Substitutions in a minibinder against Erysipelothrix glutaredoxin

Target, glutaredoxin from Erysipelothrix: MTKIMMLTQDNCPKCMALKNYLELGLRNKYAEHIEVVKREDDPERFKSIALEHGIMATPVLIGGGEVLVDTNPSKVNAFFEKII

Starting binder: DEEIVEEAIEIMEEFFDKKNYKLKLIAYEVEDEKEGDEDIIVYYFYFKVKNKDDEEEIYKKIVKFSVPEDEEEEVSKKLKKALKKLLKEIKKQ

Nothing was tested at the bench, so all structures and effects on binding below are computed predictions.

Step 1. The binder substitution p.Glu29Phe was predicted to impair binding severely. Glu29, on the first strand, had rested against the target's Ala17 and Pro73, but the variant could not be placed on the target with confidence. A rigid aromatic ring may have fitted poorly where a flexible chain had lain. The starting design remained the baseline.

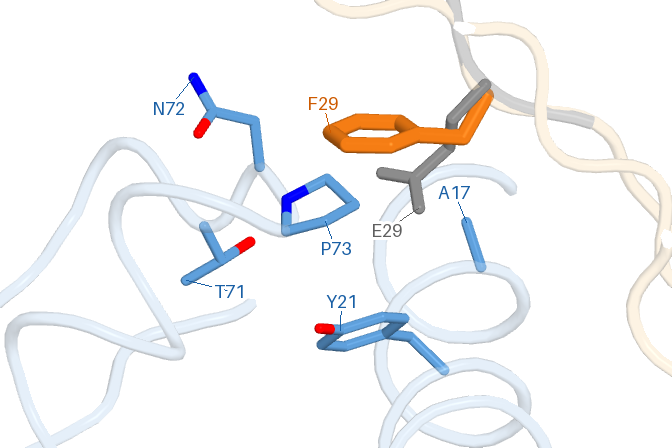
The p.Glu29Phe variant laid onto the baseline pose near target Ala17, Tyr21 and Pro73, with the old side chain gray, the new one orange and target residues blue. These views use one predicted model apiece and draw its polar contacts as dashes; a bond that most other predictions lack is treated as absent in the text.

Step 2. With p.Tyr46Trp, the binder was predicted to bind far more weakly. Tyr46, on the second strand, had packed against Asn20, Tyr21 and Leu24 of a target helix. Tryptophan gave no reliable pose, perhaps because its double ring needed more room, and was not kept.

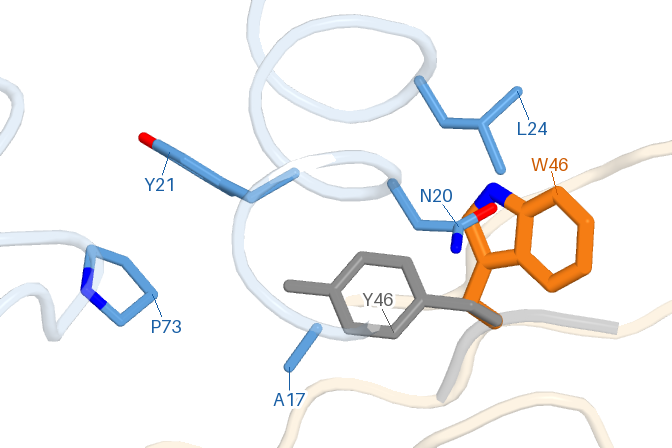
The p.Tyr46Trp variant laid onto the baseline pose, with target Asn20, Tyr21 and Leu24.

Step 3. The substitution p.Ile26Trp was predicted to impair binding greatly and was dropped. Ile26, on the first strand, had made a nonpolar contact with the target's Met16, and without it the modelled complex was uncertain. Isoleucine branches at its beta carbon and favors strands, so tryptophan may have cost both local fit and backbone support.

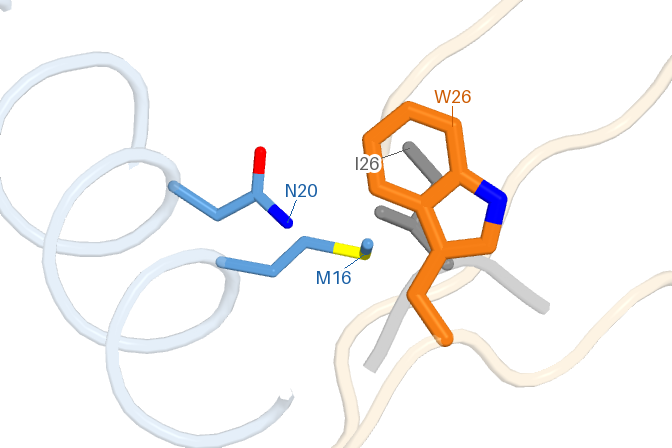
Position 26 in p.Ile26Trp, beside target Met16 and Asn20.

Step 4. The p.Tyr46Gln variant was predicted to bind much more weakly, leaving the baseline unchanged. No dependable pose emerged. Glutamine can form hydrogen bonds, but it probably could not replace the broad face that the ring had offered to the target's Tyr21 and Leu24.

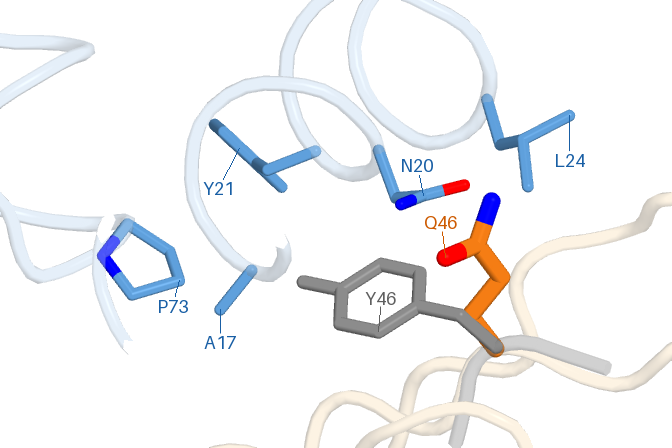
The p.Tyr46Gln variant on the baseline pose, near target Asn20, Tyr21 and Leu24.

Step 5. Introducing p.Ile26Tyr was predicted to impair binding, though less drastically than tryptophan had. Again the packing against the target's Met16 gave way to an uncertain placement. Two aromatic replacements now suggested that this site preferred isoleucine's compact shape, and Ile26 stayed.

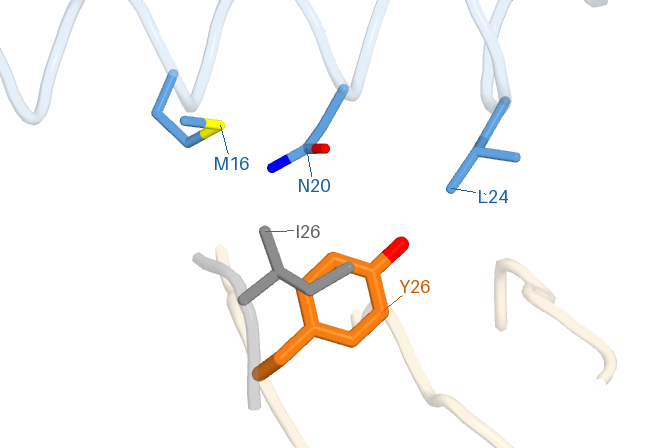
Position 26 in p.Ile26Tyr, with target Met16, Asn20 and Leu24.

Step 6. Together, p.Glu29Ile and p.Ile62Met were predicted to impair binding severely. Glu29 had contacted the target's Ala17 and Pro73, while Ile62, on the third strand, had met its Leu24. Both new side chains were nonpolar, yet no trustworthy complex resulted. Neither could be blamed individually, and both were discarded.

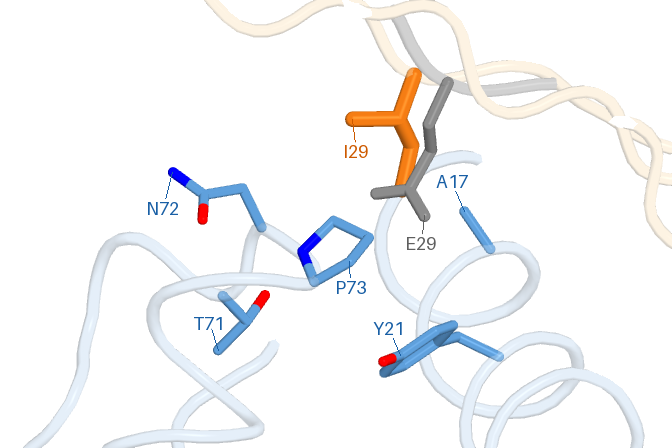
The p.Glu29Ile substitution near target Ala17, Tyr21 and Pro73.

Step 7. The binder carrying p.Lys60Ala was predicted to bind far more weakly. From the third strand, Lys60 had formed a salt bridge with the target's Glu23 and a hydrogen bond with Asn20, while packing on Glu23 and Leu24. Alanine has neither the charge nor the reach for this, which probably explained why it yielded no convincing pose. Lysine was retained.

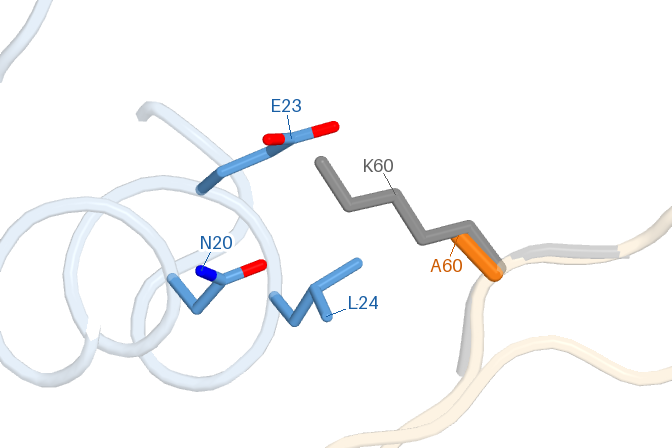
The p.Lys60Ala variant laid onto the baseline pose, facing target Asn20, Glu23 and Leu24.

Step 8. Combining p.Tyr46Trp with p.Lys61Leu was predicted to impair binding greatly, and the pair was set aside. Lys61, on the third strand, had only grazed the target's Leu24, whereas Tyr46 had packed against Asn20, Tyr21 and Leu24. The pose was unreliable, as with tryptophan alone, so leucine offered no rescue and its own effect remained unknown.

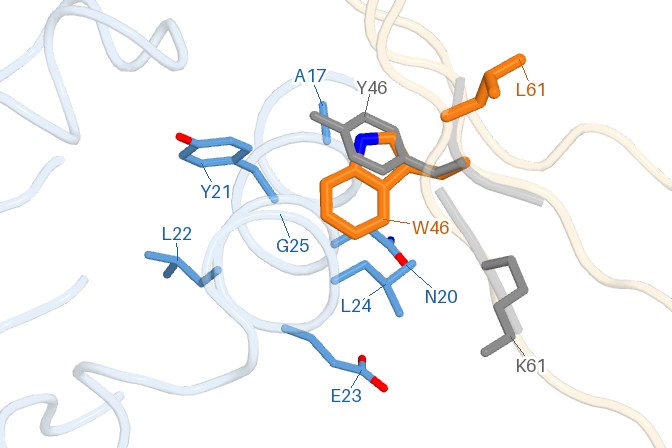
The p.Tyr46Trp and p.Lys61Leu variant on the baseline pose, along target Asn20 to Gly25.

Step 9. The substitution p.Tyr46Glu was predicted to impair binding severely and was not adopted. The variant had no well-defined position on the target. Like glutamine, glutamate removed the ring, and it also brought a charge that would be costly to bury against the target's Tyr21 and Leu24.

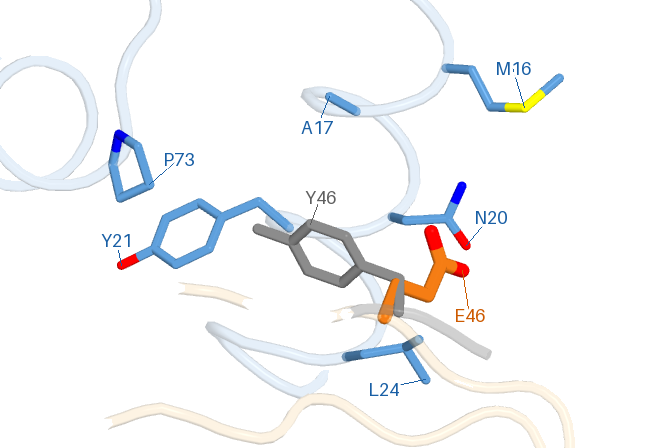
The p.Tyr46Glu variant laid onto the baseline pose, beside target Asn20, Tyr21 and Leu24.

Step 10. With p.Tyr44Phe, the binder was predicted to bind more tightly, and this became the baseline. Tyr44, on the second strand, had packed on the target's Tyr21 and Pro73, whereas Phe44 kept only the Pro73 contact. The contacts therefore did not explain the gain. Possibly the hydroxyl, which had no hydrogen bond to the target, had been unfavorable beside this largely nonpolar surface.

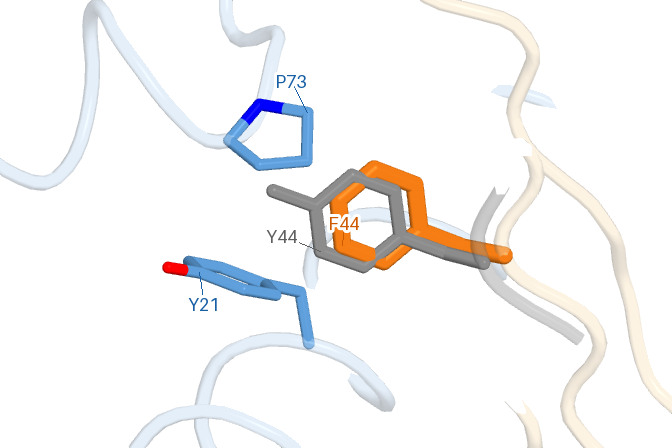
Position 44 in p.Tyr44Phe, with target Tyr21 and Pro73.

Step 11. Added to this baseline, p.Tyr46Phe was predicted to impair binding greatly and was not retained. Tyrosine's packing against the target's Asn20, Tyr21 and Leu24 gave way to an uncertain pose. Only a hydroxyl had been removed, and it had shown no hydrogen bond to the target, so the contacts offered no clear cause.

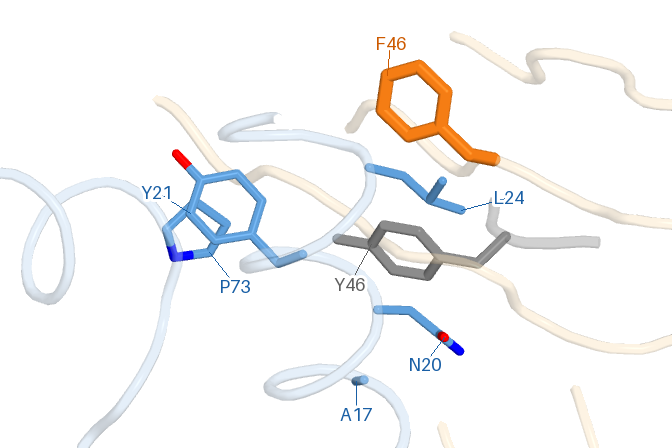
The p.Tyr46Phe substitution near target Asn20, Tyr21 and Leu24.

Step 12. The pair p.Glu29Met and p.Ile62Gln was predicted to improve binding greatly, and both entered the baseline. Glu29 had by now touched only the target's Pro73, but Met29 reached Ala17, Tyr21 and Pro73. Gln62 merely brushed the target's Leu24 and Gly25, where isoleucine had packed on Leu24. Elsewhere, the binder's Glu31 gained contact with Pro73 and Phe44 with Tyr21, while Lys60 lost its hydrogen bond to Asn20 and its packing on Glu23. Methionine, uncharged, flexible and unbranched, may have followed this surface better than glutamate, phenylalanine or isoleucine. Still, neither substitution was tried alone, so the credit belonged to the pair.

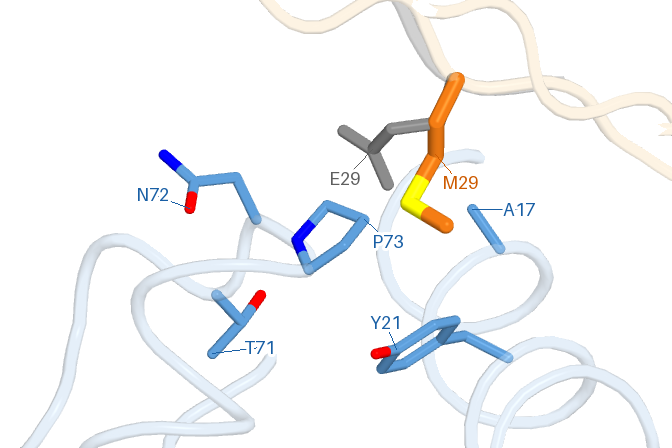
The p.Glu29Met substitution among target Ala17, Tyr21 and Pro73.

Step 13. The substitution p.Ile11Val was predicted to leave binding essentially unchanged. Position 11 lay in the binder's first helix, and neither residue made a lasting contact with the target. Trimming one carbon away from the interface apparently mattered little, and the baseline kept Ile11.

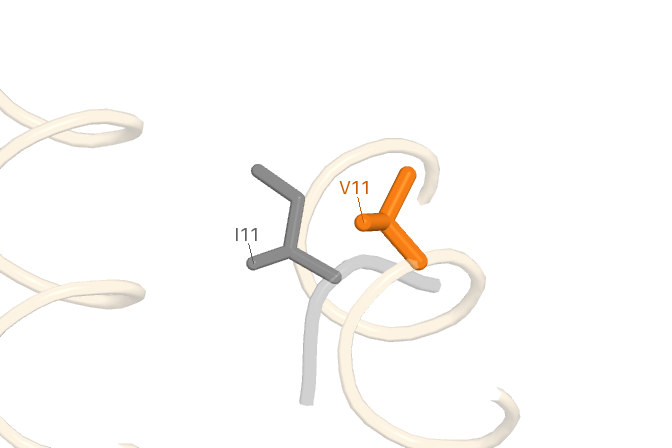
The p.Ile11Val substitution, with the old binder laid onto the new pose and no target residue close enough to draw.

Step 14. Tried on the current baseline, p.Tyr46Phe was predicted to improve binding and was carried forward. Phe46 packed on the target's Asn20, Tyr21 and Leu24 just as tyrosine had, so the contacts did not account for the difference. Since step 11, the binder had acquired Met29 and Gln62, which may have secured the interface enough for a less polar ring to help. The same substitution thus had opposite predicted effects in two backgrounds.

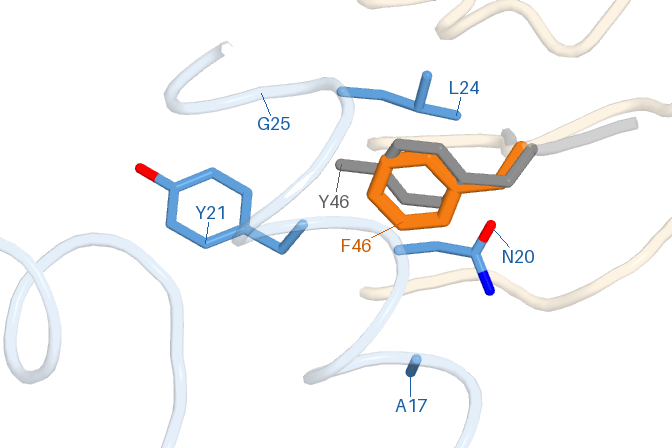
Position 46 in p.Tyr46Phe, with target Asn20, Tyr21 and Leu24.

Step 15. With p.Lys61Ala, the binder was predicted to bind about as tightly as before. Alanine, like lysine, only skimmed the target's Leu24, suggesting that this side chain contributed little. The binder's Lys60 regained its hydrogen bond to Asn20 and its packing on Glu23, and Gln62 settled against Leu24. These extra contacts brought no clear benefit, and the baseline stood.

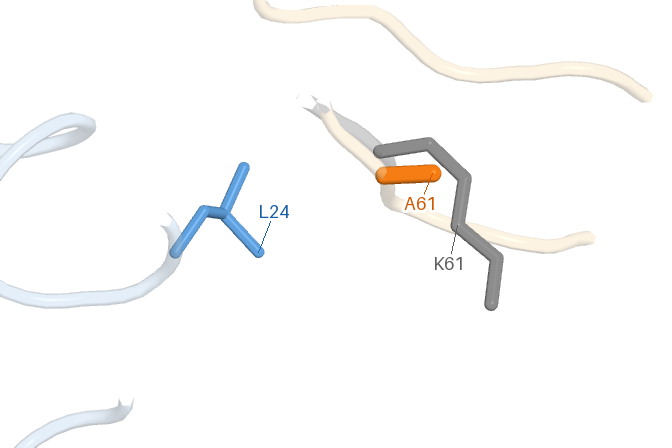
The p.Lys61Ala substitution beside target Leu24.

Step 16. Making p.Glu7Ile and p.Lys24Gln together was predicted to impair binding severely, so neither was kept. Neither Glu7, in the binder's first helix, nor Lys24, on its first strand, had steadily touched the target, yet the variant could not be docked reliably. Interface contacts did not explain this, although replacing two charged residues might have disturbed the binder's own fold.

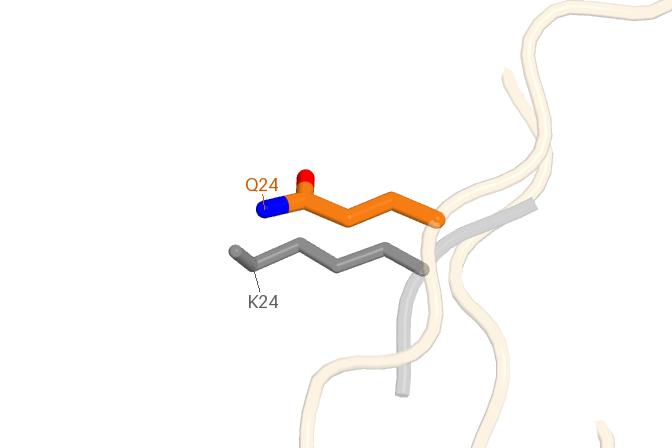
The p.Lys24Gln substitution laid onto the baseline pose, with no target residue close enough to draw.

Step 17. The variant with p.Ile26Leu and p.Lys61Val was predicted to bind much more weakly and was dropped. Ile26 had packed on the target's Met16, and Lys61 had scarcely reached Leu24, but the new complex was uncertain. Position 61 had tolerated alanine, while earlier changes at 26 had fared poorly, so suspicion fell on leucine's different branching. Valine's contribution could not be excluded.

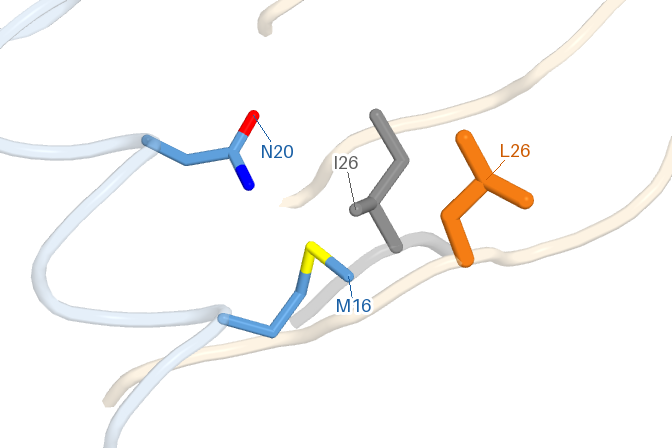
The p.Ile26Leu substitution laid onto the baseline pose, near target Met16 and Asn20.

The best design overall was the baseline from step 14, carrying p.Glu29Met, p.Tyr44Phe, p.Tyr46Phe and p.Ile62Gln. It had a confidently modelled interface and was predicted to bind far more tightly than the starting binder.

Final binder: DEEIVEEAIEIMEEFFDKKNYKLKLIAYMVEDEKEGDEDIIVYFFFFKVKNKDDEEEIYKKQVKFSVPEDEEEEVSKKLKKALKKLLKEIKKQ

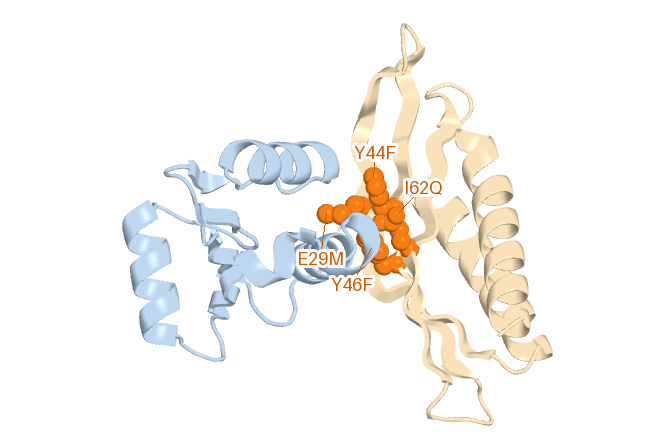
The whole final complex, with the target pale blue, the binder pale orange and side chains that differ from the start as orange spheres.

For this target, the predictions favored nonpolar side chains presented by the binder's strands. Flexible Met29, introduced alongside Gln62, covered the target's Ala17, Tyr21, Asn72 and Pro73. Phe44 met Tyr21 and Pro73, while Phe46 lay against Asn20, Tyr21 and Leu24. Position 46 did best with a single aromatic ring, and phenylalanine beat tyrosine only once Met29 and Gln62 were present. Ile26 was preferred against the target's Met16, with the binder's small Ala27 beside Met16 and Ala17.

Polar contacts completed the modelled interface. The long, positive Lys60 paired with the target's Glu23 and packed on Leu24. The binder's Glu31 and Glu33 hydrogen-bonded to the target's Ser74, although neither they nor Ala27 were varied.

The predictions argued against aromatic residues at binder position 26, phenylalanine at 29, tryptophan, glutamine or glutamate at 46, and alanine at 60. They also counselled caution with paired changes away from the interface, as at positions 7 and 24, where a lack of target contact did not make substitution harmless.